# An antibody against a bacterial SCP orthologue domain

The target is a bacterial SCP orthologue domain-containing protein. Its site spans strands and loops bearing both charged and nonpolar side chains, along with helical lysines.

Target sequence: MPARLKVLTAAELESADTKARVKHYLAVLETRAPGKSVEVRVPPFAAVQAIPGVRHTRGTPPAVVETDAETWLAVATGRTTWAEAVDSGKVAASGERTDLTPYLPLTEGTAP

Starting antibody Fv: VH: QITLKESGPTLVKPTQTLTLTCTFSGFSPGDKVRDGSWIRQPPGKALEWLASIIWNNQVFYNPSLKSRLTVTKDTSKNQVVLTMTNMDPVDTATYYCARRDMLSITYWGQGTLVTVSS VL: DIQMTQSPSSLSTSVGDRVTITCRASQDIESNLAWYQQKPGKAPKLLIYDADRLQSGVASRFSGSGSGTDFTFTISSLQPEDVATYFCQQTDDLPWTFGQGTKLEIK

Predicted starting complex, target first:
């Protein structure tokens, strides 16, 4: 299943602004861990649903992860671990399956 | 089931400041409001996004209205408050509070009509 | 700001007919588009998110398609309860903006 957000090429990433870089790594997460059990939000730029599991049908996803662009880019590229970001209060996480450690970093290595 | 309800005045005079409160209820025990949005709809016109407040109290404002808007959140009361200064008859609209699921809005309050007239 | 242009502005058709409403964005918004139904005196109800994903609890006769700048909302077989105004919303960039709406009536 293709991601809803576009995965950028290395050349596109080199010239990408913050919004495009945020969207790129969200697209990589969605591709690497397809599903609808966790909503990952990076306001104001983008959000995706990812991670296998059951989507809550009462109008909220079963789990929400929210962070800012700086923190998202840091964990996505491996400059900060997930645990460090959560412990420093830079990630708001609630619900099941919100530990993204198994999927990080999201740096290039899995795209064809 | 989460519900949202707007409260505040329904009639204000030009130049006055409008204050509207959105009260969230129906959370699971221990859960509190994290984010909220304000959206308005003038009679017969399109919806207009005003502002959103997120979990860390950062607020995003519609740039066209930013100088007139303030949004705050009181998690102990599960409330999000909109303040809009210098009201004008063109600001007559139904004001909704809302909460997003993803970037789309899945929870809406019933709305409150605010009329601005002398 | 991203401008959303919706057409037609109103539509009158018969129960059982296929309904098509279009929405055009002033710039590429990928699939970042939602469709809402609003009945008189009520708040909008989310029907479609991410251009083509059906919201939970929404009837399967509703669908969406498109990407980039051109989007289509379809009701496969109009029902009496579908009389409402329908709006698109882009979710790509702030400020979030909405179409003017399409008022749907039954002949």
């Amino acid at each position: 299943m293709p991601a809803r957000l576009k995965v950028l090429t290395a050349a596109e990433l080199e010239s990408a602004d913050t919004k495009a870089r945020v969207k790129h790594y969200l697209a990589v997460l969605e591709t690497r861990a397809p599903g609808k059990s966790v909503e990952v939000r990076v306001p104001p730029f983008a959000a995706v649903q990812a991670i296998p599991g059951v989507r809550h049908t009462r109008g909220t996803p079963p789990a929400v992860v929210e962070t800012d662009a700086e923190t998202w880019l840091a964990v996505a590229t491996g400059r900060t671990t997930w645990a460090e970001a959560v412990d420093s209060g830079k990630v708001a996480a609630s619900g099941e399956r919100t530990d993204l450690t198994p999927y990080l970093p999201l740096t290039e290595g899995t795209a064809p | 089931q989460i519900t949202l309800k707007e409260s505040g005045p329904t009639l204000v005079k030009p130049t006055q400041t409008l204050t509207l409160t959105c009260t969230f209820s129906g959370f699971s025990p221990g859960d509190k409001v994290r984010d909220g949005s304000w959206i308005r709809q003038p009679p017969g016109k399109a919806l207009e996004w005003l502002a959103s407040i997120i979990w860390n109290n950062q607020v995003f404002y519609n740039p066209s209205l930013k100088s007139r808007l303030t949004v705050t959140k009181d998690t102990s009361k599960n409330q999000v408050v909109l303040t809009m200064t210098n009201m004008d008859p063109v600001d007559t609209a139904t004001y909704y509070c809302a909460r997003r699921d993803m970037l789309s809005i899945t929870y809406w309050g019933q709305g409150t009509l605010v009329t601005v007239s002398s | 700001d991203i401008q959303m242009t919706q057409s037609p502005s109103s539509l009158s058709t018969s129960v059982g007919d296929r309904v098509t409403i279009t929405c055009r964005a002033s710039q590429d918004i990928e699939s970042n588009l939602a469709w809402y139904q609003q009945k008189p005196g009520k708040a909008p109800k989310l029907l479609i998110y991410d251009a083509d994903r059906l919201q939970s609890g929404v009837a399967s006769r509703f669908s969406g398609s498109g990407s980039g700048t051109d989007f289509t909302f379809t009701i496969s077989s109009l029902q009496p309860e579908d009389v409402a105004t329908y709006f698109c919303q882009q979710t790509d960039d702030l400020p979030w903006t909405f179409g003017q709406g399409t008022k749907l009536e039954i002949k």

Every structure, gain, loss and tie described here is a computational estimate, not a measurement. Numbering runs sequentially along each chain, and residues without a heavy-chain or light-chain label belong to the target.

## The light-chain rim and the nonpolar patch

Q: Step 1 is light-chain E30L/D50K. The glutamate forms a salt bridge with target K23, and the aspartate a backbone hydrogen bond with R4. How does the variant fare against the starting design?

A: It is predicted to fare far worse. No reliable bound arrangement emerges. Removing two acids and adding a lysine near positive target residues probably spoils the charge match.

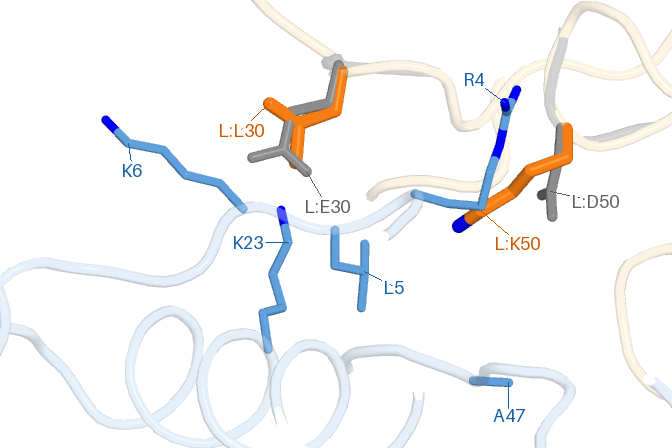
Light-chain E30L/D50K is overlaid on the earlier pose near target R4 and K23, with old side chains gray, new ones orange and target residues blue. In every panel, a dashed line is a polar contact in that particular model; the text goes by what most predictions agree on, which may be fewer bonds.

Q: Step 2 pairs heavy-chain L103Y with light-chain L94Y. The first leucine rests against target A46 and A47, the second against P44. Would this improve the binder?

A: Probably not; it looks far worse. The antibody cannot be placed with confidence, perhaps because this patch lacks room for one or both rings.

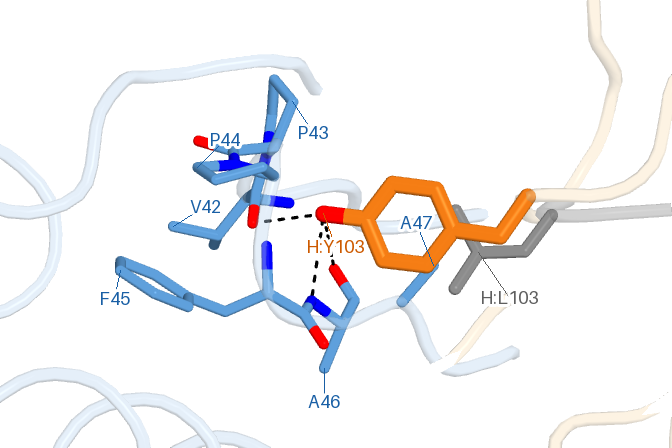
Heavy-chain L103Y is shown near target P44, A46 and A47.

Q: Step 3 combines heavy-chain L103V with light-chain R53Q. The leucine touches target A46 and A47, while the arginine pairs with target E30 but lies against positive R4. Is binding enhanced?

A: No, predicted binding is essentially unaltered. Valine keeps A47 and adds a backbone hydrogen bond to E39, glutamine bonds to K36, and light-chain D50 pairs with R4. Gains may offset losses.

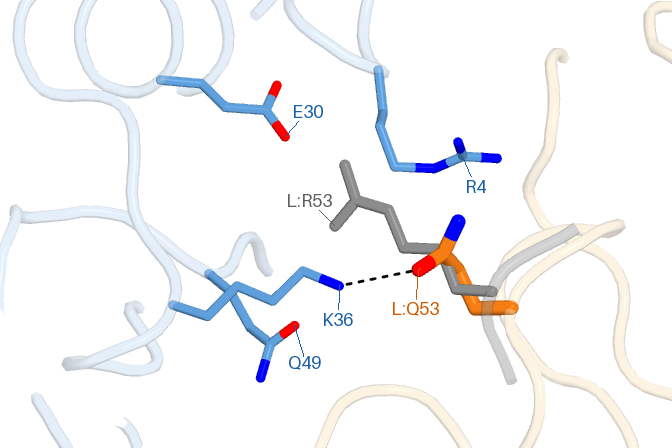
Light-chain R53Q is shown with target R4, E30 and K36.

## The heavy-chain loops and the target strands

Q: Step 4 is heavy-chain W55H/M102S. The tryptophan covers target E66 and K90 through A92; the methionine contacts E39 and A47 through Q49. What happens to binding?

A: It probably stays level. The pose shifts, histidine meets T67 and D68, and serine only grazes the target. Salt bridges to target R41 and E30 vanish, though a new backbone hydrogen bond to R41 may partly compensate.

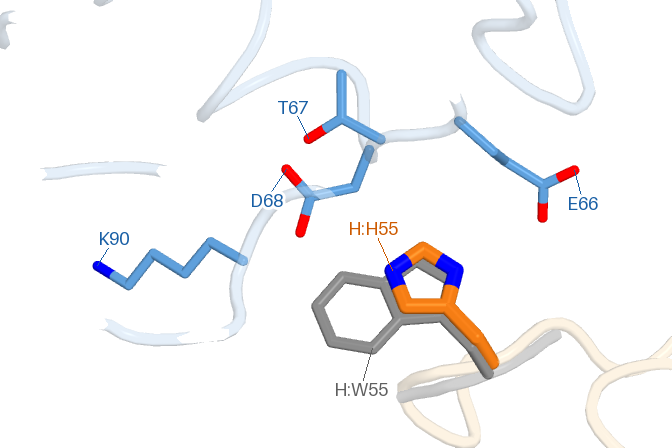
Heavy-chain W55H is shown near target T67 and D68, with the old binder overlaid on the new pose.

Q: Step 5, heavy-chain W55H/L103M, replaces the same tryptophan and the leucine beside target A46 and A47. How does it compare?

A: It is predicted to fare better and becomes the running best. Histidine hydrogen-bonds to E66 and the K90 backbone, while methionine keeps both alanine contacts. A small polar ring may suit this partly polar surface, although neither substitution is tested alone.

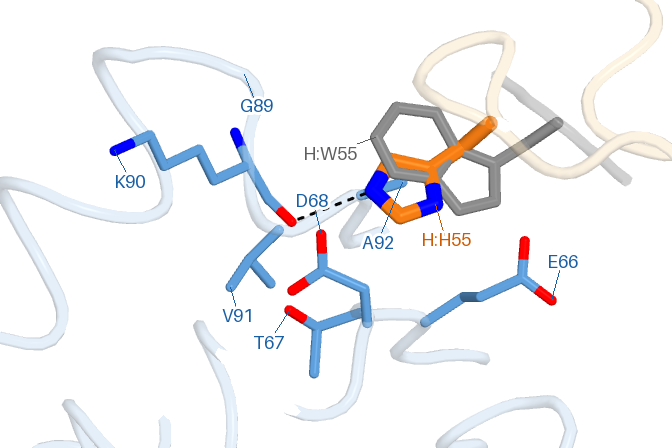
Heavy-chain W55H is shown with target E66, T67, K90 and A92.

## The light-chain CDR2 edge

Q: Step 6 is light-chain R53Y/S56T. The arginine sits near target R4, and the serine brushes R58 and G59. Would this make the binder better?

A: Probably not; it looks unchanged. Tyrosine leans against R4, and threonine skims R58. Any relief of repulsion may be cancelled as heavy-chain R100 loses its salt bridge to E66.

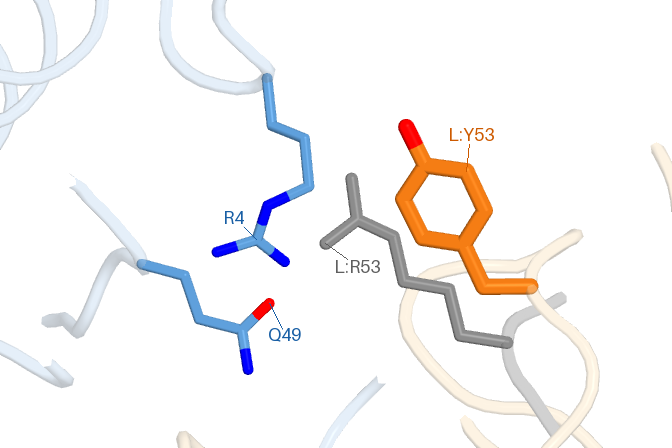
Light-chain R53Y is shown beside target R4 and Q49.

## Around target E39, R41 and E66

Q: Step 7 is heavy-chain R34T/I54R. The original arginine lies near target R41, and the isoleucine contacts P43 and E66. Is binding enhanced?

A: No, predicted binding is diminished. Threonine makes no lasting contact. The new arginine pairs with E66, but the pose shifts, and heavy-chain H55 and R100 each lose a bond to that glutamate, apparently a poor trade.

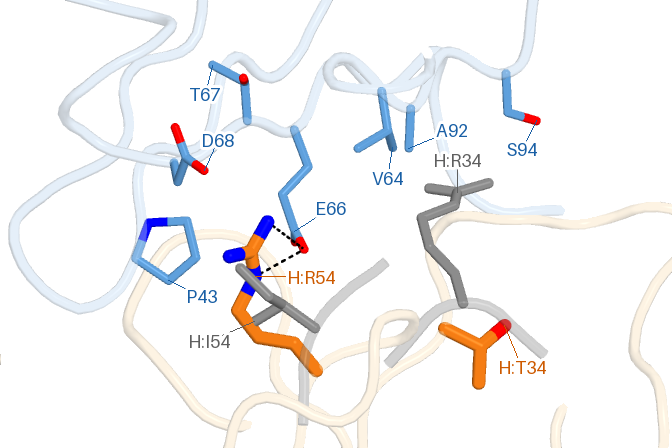
Heavy-chain R34T/I54R is shown with target P43, V64 and E66.

Q: Step 8 is heavy-chain D101K/M102Y. The aspartate sits near negative target E39, and the methionine spans E39 and A47 through Q49. What happens to binding?

A: It probably deteriorates. Lysine makes only glancing contact, and tyrosine keeps the methionine's partners, so the contacts do not explain the decline.

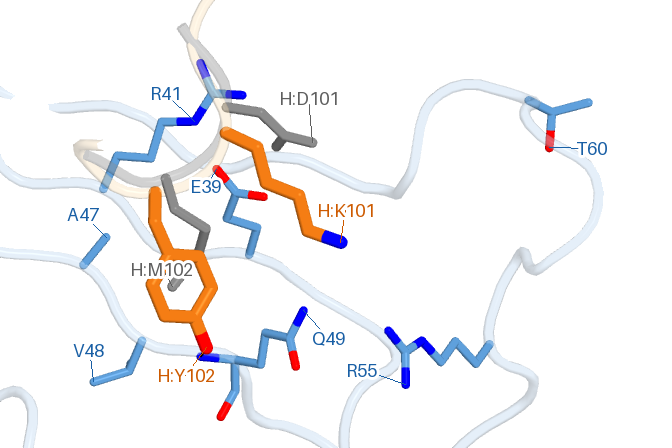
Heavy-chain D101K/M102Y is shown with target E39, R41 and Q49.

Q: Step 9 is heavy-chain R100A/M103L. The arginine pairs with target E66 and makes a backbone hydrogen bond to like-charged R41; the methionine touches A46 and A47. How does this variant fare?

A: About equally, by prediction. Alanine loses steady contact, and leucine meets E39, A47 and Q49 in a shifted pose. New heavy-chain M102 contacts with P43 and P44 may balance the lost salt bridges.

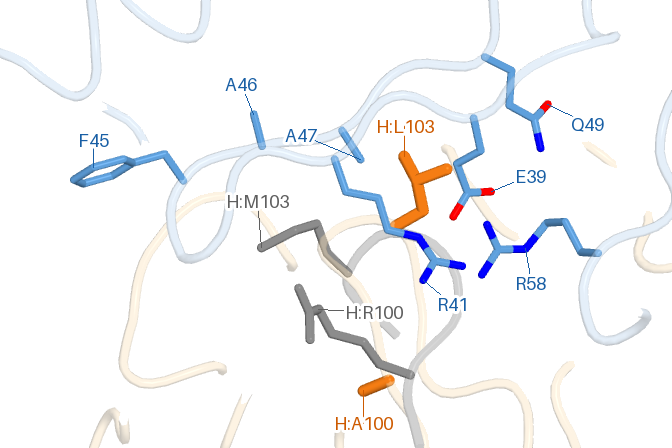
Heavy-chain R100A/M103L is shown with target R41, A47 and Q49.

Q: Step 10 joins heavy-chain D101K with light-chain S31E. The aspartate neighbors target E39, and the serine grazes R4. Would this improve the binder?

A: Probably, yes, and it becomes the running best. Neither new side chain makes firm contact, so longer-range attraction to E39 and R4 is a plausible cause. The same lysine accompanies a decline in step 8, so it cannot take sole credit.

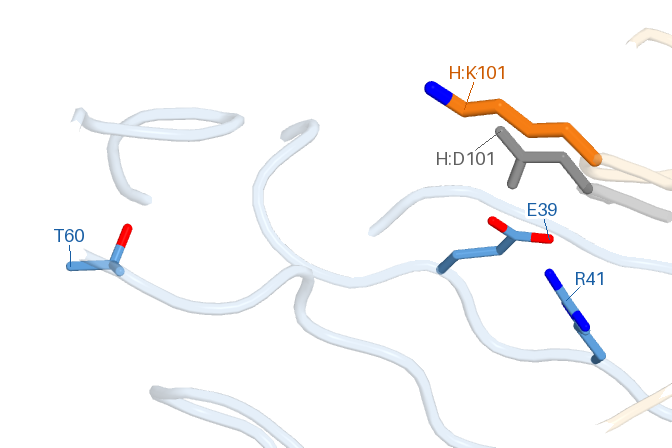
Heavy-chain D101K is shown near target E39 and R41.

## The helical lysines

Q: Step 11 is light-chain D92I/D93T. The first aspartate has a salt bridge and a backbone hydrogen bond with target K19, which the second only brushes. Is binding enhanced?

A: No, predicted binding is greatly diminished. The backbone bond survives without the salt bridge, suggesting that negative charge matters beside this lysine.

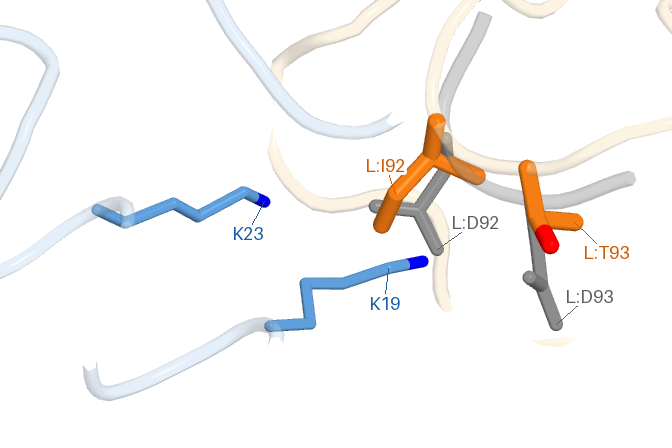
Light-chain D92I/D93T is shown with target K19 and K23.

## Across the heavy-chain face

Q: Step 12 is heavy-chain K101S/M102W. The lysine skims target E39 and R41, while the methionine lies against E39 and A47 through Q49. What happens to binding?

A: It probably deteriorates sharply. Tryptophan keeps the backbone bond to E39 but no longer fits against E39 or A47. The rigid ring, the lost positive charge or both may be responsible.

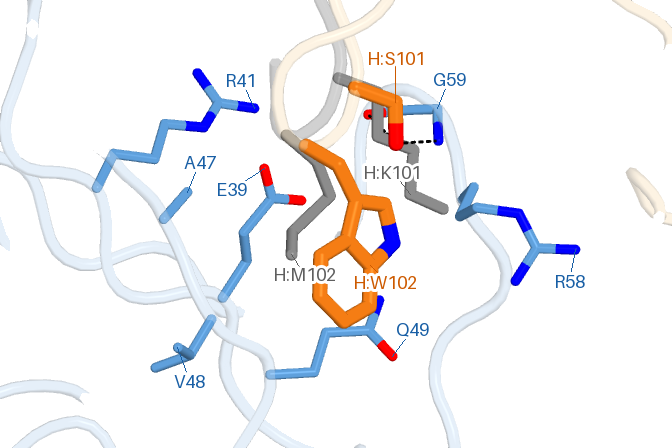
Heavy-chain K101S/M102W is shown with target E39, A47, V48 and Q49.

Q: Step 13 is heavy-chain R34K/I54W. The arginine now touches target V64 and hydrogen-bonds to S94; the isoleucine meets P43 and E66. How does this compare with the running best?

A: It is predicted to fare worse. Lysine scarcely reaches S94. Tryptophan keeps the isoleucine's partners, but neighboring heavy-chain H55 loses a hydrogen bond to E66, possibly through crowding.

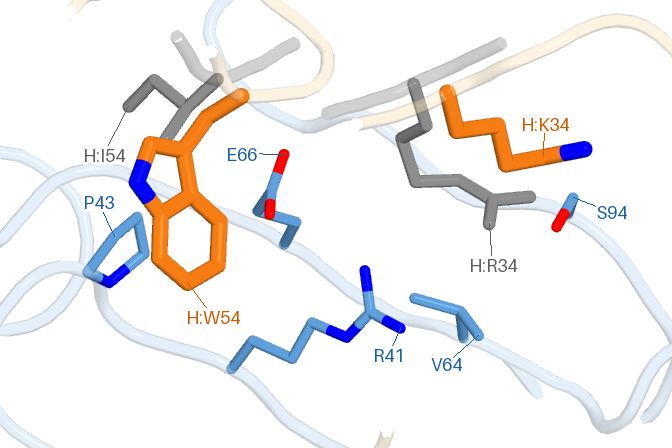
Heavy-chain R34K/I54W is shown with target P43, E66 and S94.

Q: Step 14 is heavy-chain G30Y/H55R. The glycine has no stable contact, while the histidine bonds to target E66 and touches T67 and A92. Would this make the binder better?

A: Probably not; it looks worse. Tyrosine finds no partner. Arginine reaches V64 and S94, but gives up one E66 hydrogen bond and approaches R41, which likely repels it.

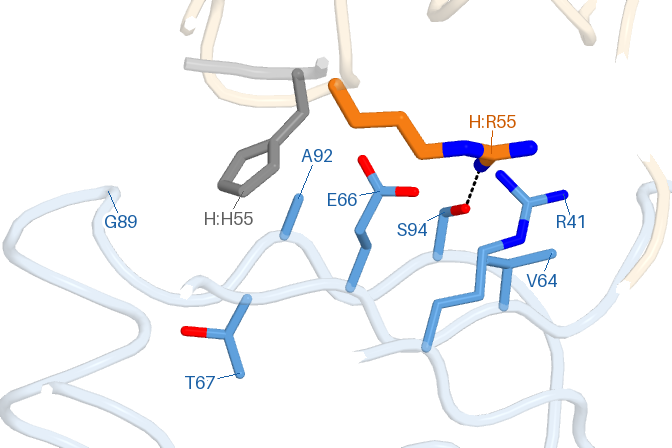
Heavy-chain H55R is shown with target R41, E66 and S94.

Q: Step 15, heavy-chain H55A/M103I, replaces that histidine and the methionine now lying along target F45 through A47. Is binding enhanced?

A: No, it is expected to diminish. Alanine keeps the backbone bond to E66 but loses the other hydrogen bond, plus T67 and A92. Isoleucine misses F45. Shorter side chains seem to cover too little surface.

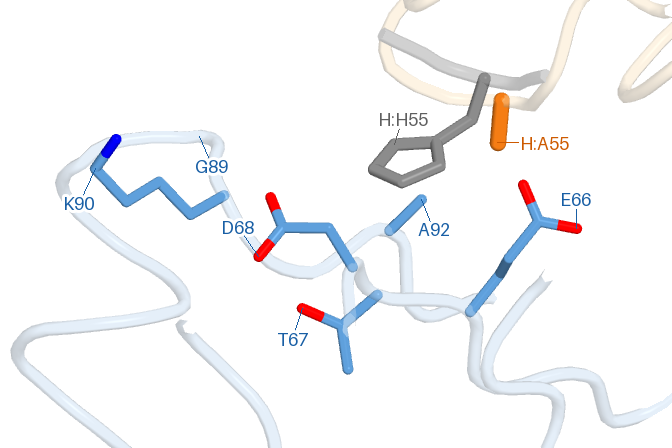
Heavy-chain H55A is shown with target E66, T67 and A92.

Q: Step 16 is heavy-chain R100A/T106G. The arginine now has just a backbone hydrogen bond to target R41, and the threonine has no persistent contact. What happens to binding?

A: It probably improves greatly, giving a new running best. Neither replacement engages the target closely, but heavy-chain R34 gains a salt bridge with E66, and heavy-chain N56 a hydrogen bond to D68. Smaller residues may let the loops settle differently. The same alanine is part of a tie in step 9, so context appears to matter.

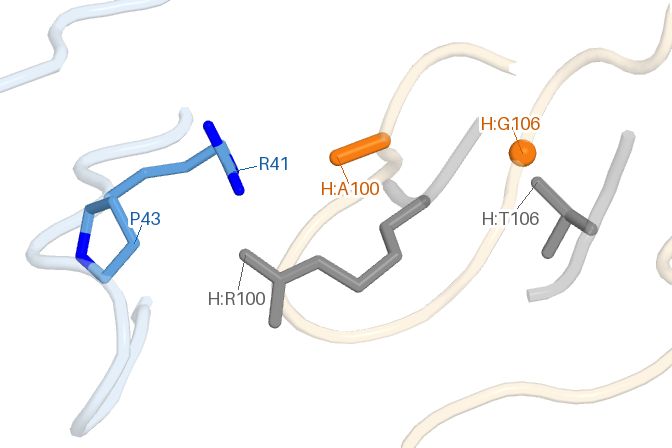
Heavy-chain R100A/T106G is shown with target R41 and P43.

## The light-chain CDR3 loop

Q: Step 17 is light-chain D93Q/W96V. The aspartate grazes target K19, and the tryptophan rests against P44. How does the variant fare?

A: It is predicted to fare about equally and is not kept. Glutamine still brushes K19, while valine loses P44, suggesting that neither original side chain is essential.

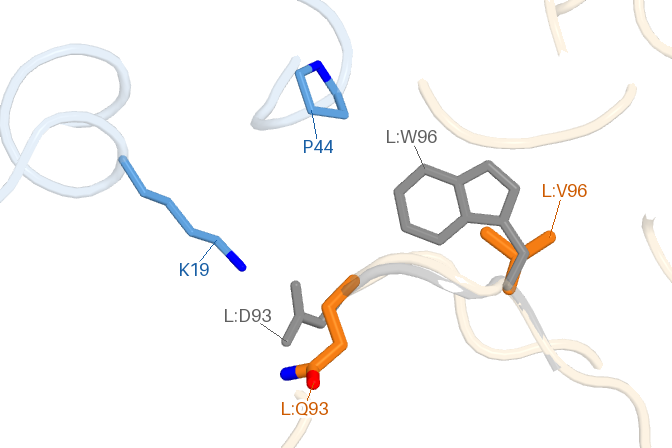
Light-chain D93Q/W96V is shown with target K19 and P44.

## The whole interface

The best design comes from step 16 and is predicted to be far better than the start. It carries heavy-chain W55H/R100A/D101K/L103M/T106G and light-chain S31E.

Final sequence: VH: QITLKESGPTLVKPTQTLTLTCTFSGFSPGDKVRDGSWIRQPPGKALEWLASIIHNNQVFYNPSLKSRLTVTKDTSKNQVVLTMTNMDPVDTATYYCARAKMMSIGYWGQGTLVTVSS VL: DIQMTQSPSSLSTSVGDRVTITCRASQDIEENLAWYQQKPGKAPKLLIYDADRLQSGVASRFSGSGSGTDFTFTISSLQPEDVATYFCQQTDDLPWTFGQGTKLEIK

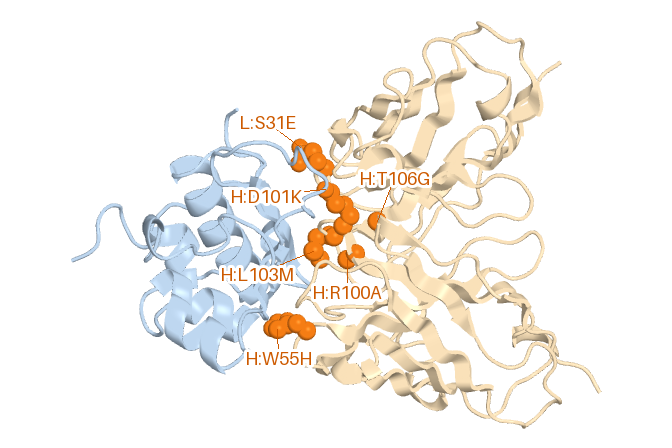
The final complex shows the target in pale blue, the binder in pale orange and side chains that differ from the start as orange spheres.

The predictions favor light-chain acids facing the target's positive residues: light-chain D92 at K19, light-chain E30 at K23, and light-chain D50 and D52 at R4. Around target E66, they favor the hydrogen-bonding ring of heavy-chain H55, supported by heavy-chain R34 and I54. Flexible methionines at heavy-chain 102 and 103 suit the stretch from P44 to Q49, alongside a lysine at heavy-chain 101 and small residues at heavy-chain 100 and 106.

Because the substitutions come in pairs, individual roles remain inferences. Still, the predictions argue against stripping the acids that pair with the helical lysines, placing arginine at heavy-chain 54 or 55, or putting bulky aromatic rings at heavy-chain 54, 102 or 103 or light-chain 94.